Engineer: How does a nanobody grip a surface where glutamates, an arginine and aromatic rings lie side by side? That is the problem posed by this SH3b domain-containing protein from Actinoplanes.

The target sequence, possibly a single domain, is: MAAAVFVVPDAALAAGNNSISGTTNTNGTARQGALRHKTDTSAIKVNLQNNISDGLCLEFRNASTGATIGKEVCWYRGETGAHIIANSAGKQDFYIVFWPEDYTTGNRDRDFSGIAYY

The starting nanobody is: QVQLQESGGGLVQAGGSLRLSCAASRSISAFDYLNWYRQPPGMQRELVATIARLGSTNYADSVKGRFTISRDRARNTVYLQMNSLKPEDTGVYYCNAFVSWVLWNLEENYWGQGTQVTVSS

The two are predicted to dock like this:
Amino acid sequence: MAAAVFVVPDAALAAGNNSISGTTNTNGTARQGALRHKTDTSAIKVNLQNNISDGLCLEFRNASTGATIGKEVCWYRGETGAHIIANSAGKQDFYIVFWPEDYTTGNRDRDFSGIAYY
Amino acid sequence: QVQLQESGGGLVQAGGSLRLSCAASRSISAFDYLNWYRQPPGMQRELVATIARLGSTNYADSVKGRFTISRDRARNTVYLQMNSLKPEDTGVYYCNAFVSWVLWNLEENYWGQGTQVTVSS
Repeated sequence: MAAAVFVVPDAALAAGNNSISGTTNTNGTARQGALRHKTDTSAIKVNLQNNISDGLCLEFRNASTGATIGKEVCWYRGETGAHIIANSAGKQDFYIVFWPEDYTTGNRDRDFSGIAYY
Repeated sequence: QVQLQESGGGLVQAGGSLRLSCAASRSISAFDYLNWYRQPPGMQRELVATIARLGSTNYADSVKGRFTISRDRARNTVYLQMNSLKPEDTGVYYCNAFVSWVLWNLEENYWGQGTQVTVSS
């Protein structure tokens, strides 16, 4: 009889390795993602892996007050990659709020995905 | 935390034209409405033109057909093209950006410093 041993990679403990995804509203208004918890004072960064047709903007906002954490970041149409939202931010609950950067393309693909580090 | 800076005002003769610009420090796609207001001498500030998130526009009756609001998202700039100017168009023109957040029952309203428009007869 042998017990199974599961090795959890040290990368699973990397700060902020959190999948994010969402669908923008057809009228271009901001939408909020799931409630999230920041448990340390590390930086906030987003690496966008799949963009929406119209480009994407987002902010991190305190869940209770709506106060902005760090800065707004945007990816223009066709862009991906990393943006830093804050070099450091305190422990707090937050939402990611997001909206299309430009809706002149008619909102064809409205789904984005990426990785947030917080 | 959004800064708005107007420019393009000045002195112009009746019948002339001016184009006002309003540069925003953040993406203008964040806002539900982008507006131009004006304050004539000794009077209350009044709404002149509105452009909504999806591009629909509205104008005060006094400027309809003469003024056009527009925007350039790449430059984060809102414009007011003012044609066939009249002395009664004289005043300080203010740019305004508005967004509401239902989740927090929060309204964010940002104003520029204003730019003077003077229309002489």

Analyst: Every structure and outcome here comes from computation, and none from experiment. Numbering is sequential along each chain and follows no antibody scheme. Each mutant is built on and compared with the best design so far, the incumbent.

Engineer: What does A30K/L54G do? Binder Ala30 in CDR1 rests on target Trp99, and Leu54 in CDR2 touches target Asn27 and Tyr103.

Analyst: Predicted affinity increases, and this becomes the incumbent. Lys30 still meets Trp99 and forms salt bridges with target Glu59 and Glu72, despite lying near target Arg61. Gly54 has no stable partner, and binder Arg26 loses its bridge to Glu59, among other losses. The lysine plausibly compensates, but the swaps are not separated.

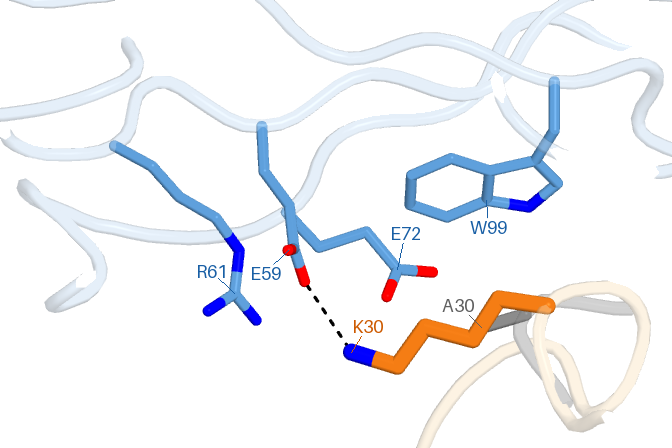
A30K near target Glu59, Arg61, Glu72 and Trp99, with the old side chain gray, the new one orange and target residues blue. Here and below, any dashes link polar atoms that lie close in one sampled model; some don't hold up in repeat predictions, and the text doesn't count them.

Engineer: And K30A/V99A? Lys30 bridges those glutamates, while binder Val99 in CDR3 has no lasting target contact.

Analyst: It ranks worse. Ala30 retains only the contact with target Trp99, and binder Ala99 finds no partner. Binder Arg26 returns to Glu59, apparently without making up for the lysine, though V99A may contribute.

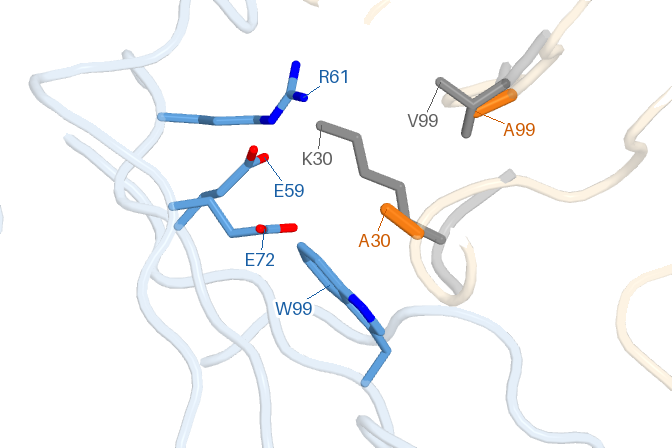
K30A/V99A with target Glu59, Arg61, Glu72 and Trp99.

Engineer: Ser29 in CDR1 hydrogen-bonds to target Trp99 and the Pro100 backbone, and touches Glu101. How does S29R fare?

Analyst: Predicted affinity decreases sharply. Arg29 bonds to the target's Glu101 backbone, touches Tyr103 and forms a salt bridge with Asp102, but both original hydrogen bonds disappear. A small hydroxyl seems to fit better than a long, charged chain.

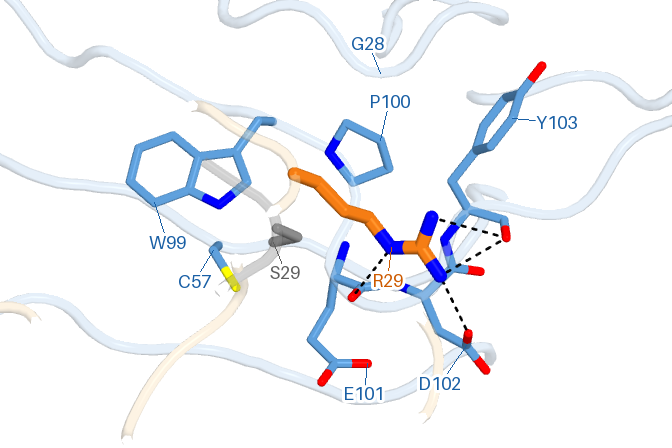
S29R with target Trp99, Pro100, Glu101, Asp102 and Tyr103.

Engineer: What about L106P? Leu106 in CDR3 lies against target Gly66.

Analyst: The predicted effect is strongly negative. The nanobody cannot be placed reliably, so there are no new contacts to interpret. Proline restricts the backbone and may distort CDR3.

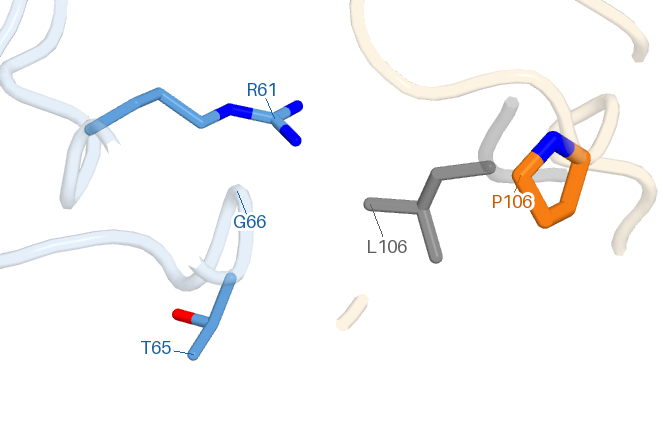
L106P with target Arg61, Thr65 and Gly66.

Engineer: F31Y adds a hydroxyl to a CDR1 ring that makes no persistent target contact. What happens?

Analyst: It is predicted to improve binding and joins the incumbent. Tyr31 has no persistent contact either, so the interface does not explain the gain.

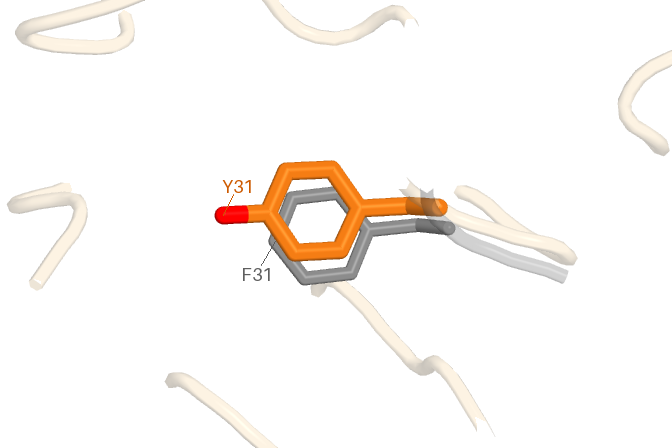
F31Y, with no target residue close enough to draw.

Engineer: Trp101 in CDR3 covers target Ala30, Arg61 and Val97. What comes of W101M?

Analyst: Predicted affinity is lower. Met101 keeps only Arg61, although nearby binder residues pick up contacts. A flexible chain probably cannot cover this patch as the broad indole ring does.

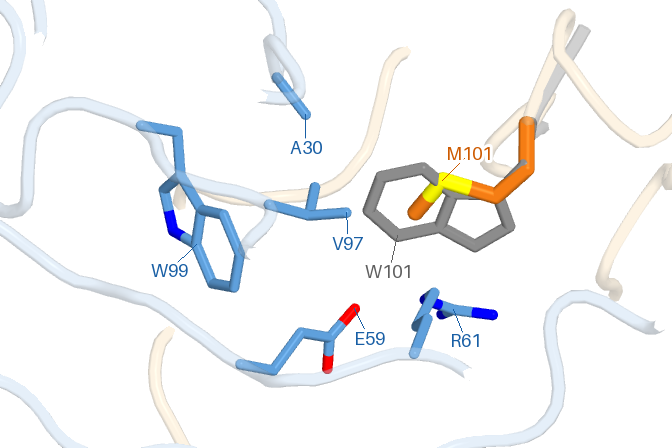
W101M with target Ala30, Arg61 and Val97.

Engineer: And E107D, shortening a CDR3 glutamate with no regular target partner?

Analyst: Predicted affinity is essentially unchanged, and the incumbent keeps Glu107. Aspartate preserves the charge and likewise stays unengaged, which may be why length matters little.

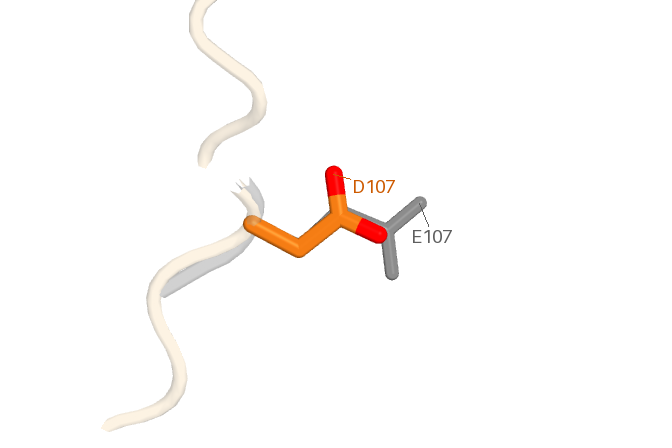
E107D, with no target residue near enough to show.

Engineer: How about K30Y/W104G? Lys30 pairs with the target glutamates. Trp104 in CDR3 nestles against target Arg61, Ala63, Thr65, Gly66 and Val97, and hydrogen-bonds to the Asn62 and Ala63 backbone.

Analyst: The mutant ranks far worse. Tyr30 touches target Ala30 and Trp99 and bonds to Arg61, but cannot form salt bridges. Gly104 holds nothing, the nanobody shifts, and its Trp101 leaves Arg61 and Val97. Either swap could be removing an anchor.

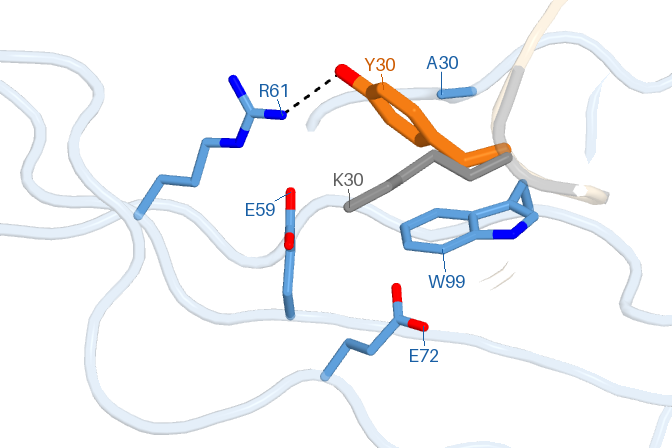
K30Y with target Ala30, Glu59, Arg61, Glu72 and Trp99.

Engineer: Consider R53L/E108D. Arg53 in CDR2 lies along target Gly28, Thr29 and Tyr103, with hydrogen bonds to Gly28 and Tyr103. Glu108 in CDR3 forms a salt bridge with target Arg61.

Analyst: The pair is predicted to impair binding severely. Asp108 keeps the bridge, while Leu53 touches Gly28 and Thr29 but loses Tyr103 and the hydrogen bonds. Binder Ser29 also lets go of target Trp99. That suggests R53L matters more, without isolating it.

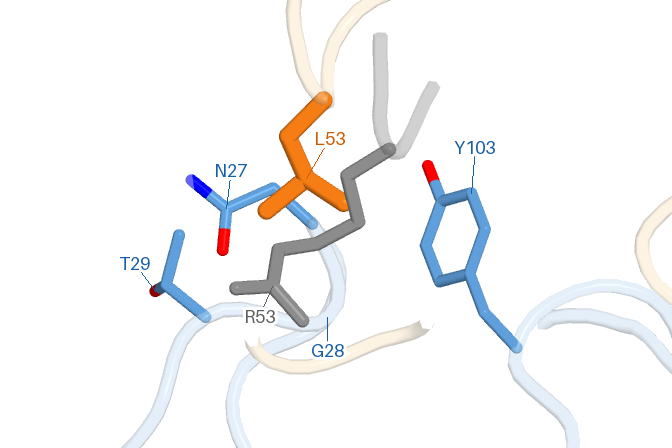
R53L with target Asn27, Gly28, Thr29 and Tyr103.

Engineer: What does K30E do on its own, at the lysine that meets target Glu59, Glu72 and Trp99?

Analyst: Predicted affinity decreases greatly, and no dependable binding arrangement emerges. The likely cause is repulsion from both glutamates, which supports a positive charge at binder position 30.

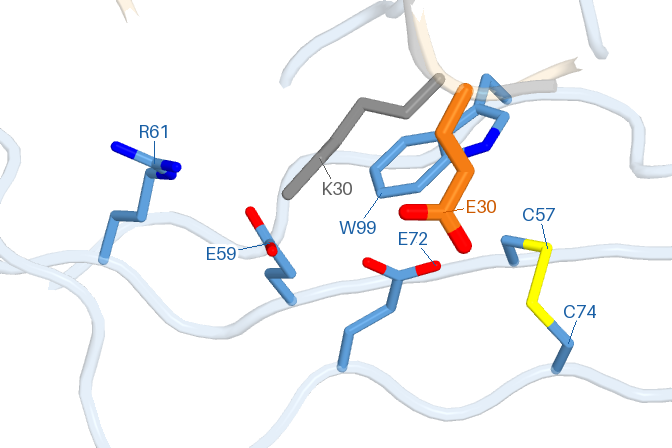
K30E laid onto the earlier design's pose, with target Glu59, Arg61, Glu72 and Trp99.

Engineer: In the incumbent, Ser27 of CDR1 hydrogen-bonds to target Glu101. What about S27Y?

Analyst: The predicted effect is negative. Tyr27 lies against target Glu72, Val73 and Cys74, and its backbone bonds to Glu72. The extra packing apparently does not repay the lost Glu101 bond or the cost of fitting a larger residue.

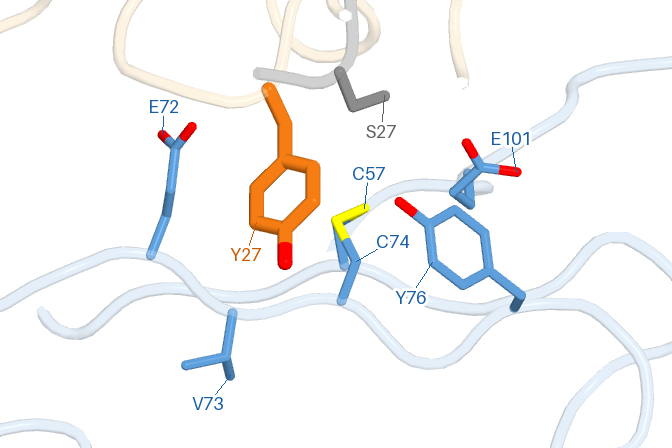
S27Y with target Glu72, Val73, Cys74 and Glu101.

Engineer: And G54V/L106N? Binder Gly54 grazes target Tyr103, and Leu106 sits lightly against target Arg61, Thr65 and Gly66.

Analyst: Predicted affinity is much lower. Val54 just reaches target Asn27 and Tyr103, Asn106 brushes Thr65, and binder Ser27 loses its Glu101 bond. Such modest changes explain the drop poorly. Either swap might alter loop shape.

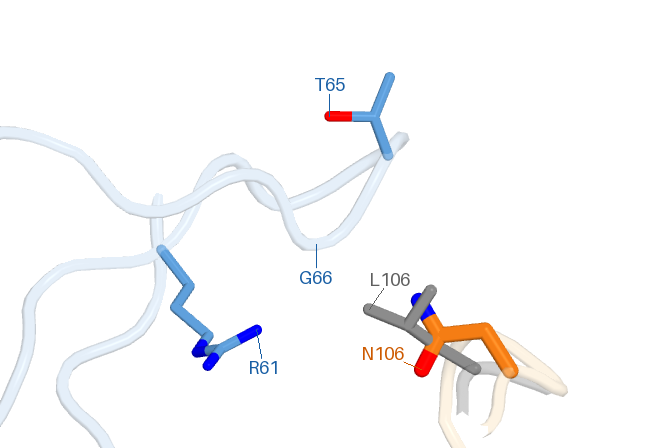
L106N with target Arg61, Thr65 and Gly66.

Engineer: I28L moves a branch in a CDR1 side chain that has no settled target contact. How does it fare?

Analyst: It ranks better and is carried forward. Leu28 has no settled contact either, leaving the gain unexplained. Better packing within the loop is one possibility.

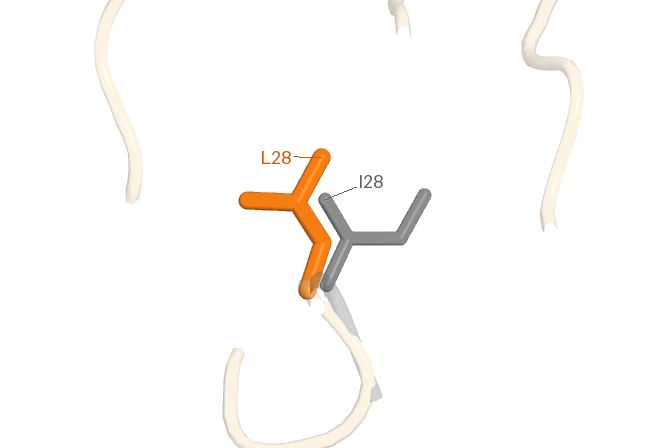
I28L, with no target residue within drawing range.

Engineer: What about L103W/W104Y in CDR3? Leu103 touches target Tyr95, and Trp104 spans the target's Arg61 to Gly66 stretch and Val97.

Analyst: Predicted affinity decreases. Trp103 trades Tyr95 for target Ala30 and Gln32, hydrogen-bonding to the latter. Tyr104 keeps Arg61, Thr65, Gly66 and the Asn62 bond, but loses Ala63 and Val97. Tyrosine may be only a partial substitute, though either swap could be responsible.

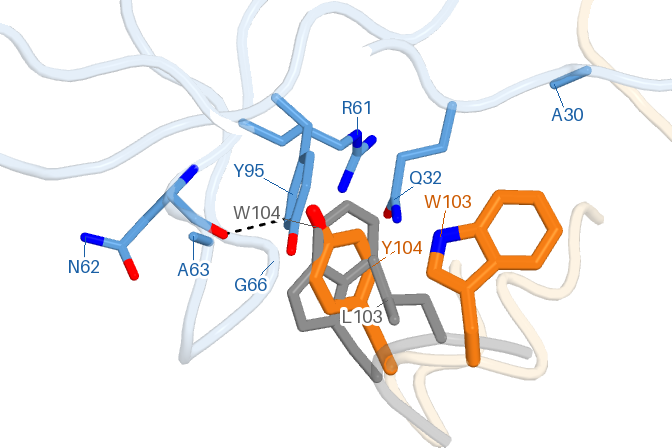
L103W/W104Y with target Gln32, Arg61, Asn62, Ala63 and Tyr95.

Engineer: Take R26Y/E108Q. Arg26 in CDR1 now bonds to the backbone of target Glu72, and binder Glu108 pairs with target Arg61.

Analyst: This ranks far worse, and its placement on the target is too uncertain to assign contacts. Both swaps remove a charge near an opposite one on the target, so weaker attraction is plausible, with each share unknown.

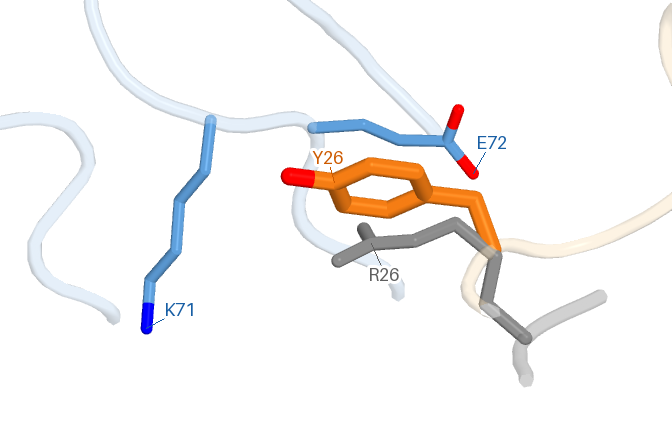
R26Y with target Lys71 and Glu72.

Engineer: And S27P/R53Y? Ser27 bonds to target Glu101, while Arg53 engages target Gly28, Thr29 and Tyr103.

Analyst: The predicted effect is large and negative. Pro27 touches target Cys74 and Glu101, and Tyr53 touches target Asn27, Gly28 and Tyr103, but neither keeps the hydrogen bonding. Packing alone seems a poor replacement at one or both positions.

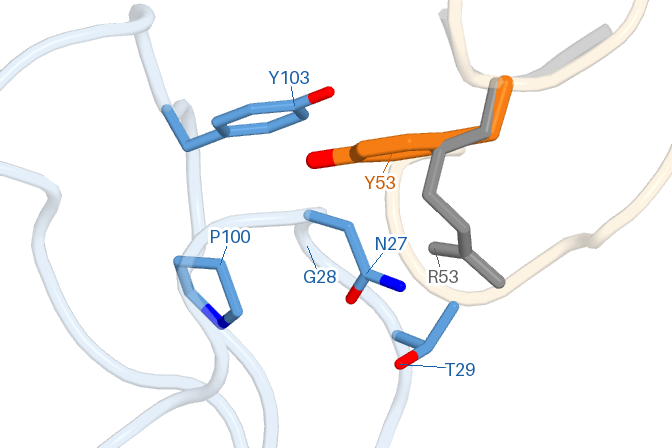
R53Y with target Asn27, Gly28, Thr29 and Tyr103.

Engineer: What does L106D do, where the leucine rests on target Gly66?

Analyst: It is predicted to impair binding greatly. Asp106 finds no stable partner, binder Glu108 ends up near the like-charged target Glu59, and binder Arg53 loses Tyr103. Together with the proline and asparagine mutants, this suggests that a hydrophobic leucine helps position CDR3.

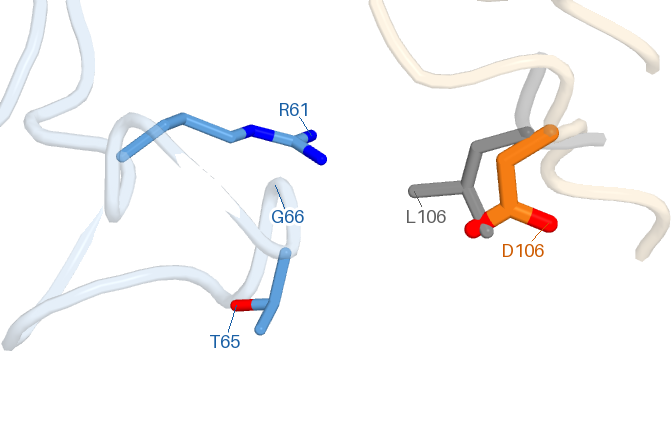
L106D with target Arg61, Thr65 and Gly66.

Engineer: How about S27N, at the serine bonded to target Glu101?

Analyst: Predicted affinity is lower. Asn27 keeps that bond and adds target Cys74, while framework Arg73 of the binder loses target Thr104. The contacts give no clear reason, but all the replacements tried here are consistent with a preference for serine's small size.

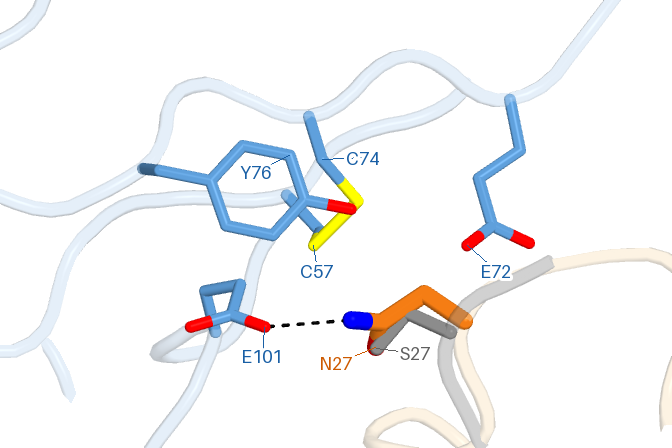
S27N with target Cys74 and Glu101.

Engineer: Which design comes out best overall?

Analyst: The incumbent carrying I28L/A30K/F31Y/L54G. Its predicted affinity is far higher than the starting nanobody's, and its interface is modelled with confidence.

Its sequence is: QVQLQESGGGLVQAGGSLRLSCAASRSLSKYDYLNWYRQPPGMQRELVATIARGGSTNYADSVKGRFTISRDRARNTVYLQMNSLKPEDTGVYYCNAFVSWVLWNLEENYWGQGTQVTVSS

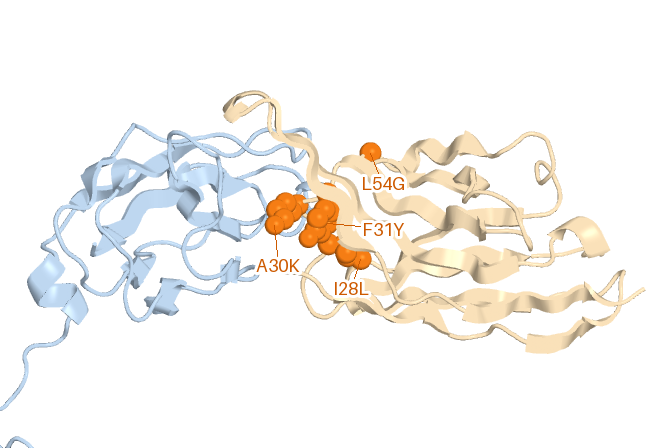
The final complex, with the target pale blue, the binder pale orange and side chains that differ from the start as orange spheres.

Engineer: So what does this target want from a binder?

Analyst: In CDR1, the predictions favor a positive Lys30 reaching target Glu59 and Glu72, with small serines at 27 and 29 hydrogen-bonding to target Glu101 and Trp99. Binder Leu28 and Tyr31 are favored too, without stable contacts of their own.

In CDR3, they favor broad aromatic rings, Trp101 and Trp104, around target Arg61 and Val97, plus a hydrophobic Leu106 beside target Gly66. They also favor keeping binder Arg53 bonded to target Gly28 and Tyr103, and an acid at 108 facing Arg61. The evidence for positions 53, 104 and 108 comes only from paired swaps.

They disfavor an acid at binder position 30, larger residues at 27 or 29, smaller replacements for those tryptophans, and proline or aspartate at 106. Added contacts alone do not guarantee higher predicted affinity, especially when they displace existing hydrogen bonds.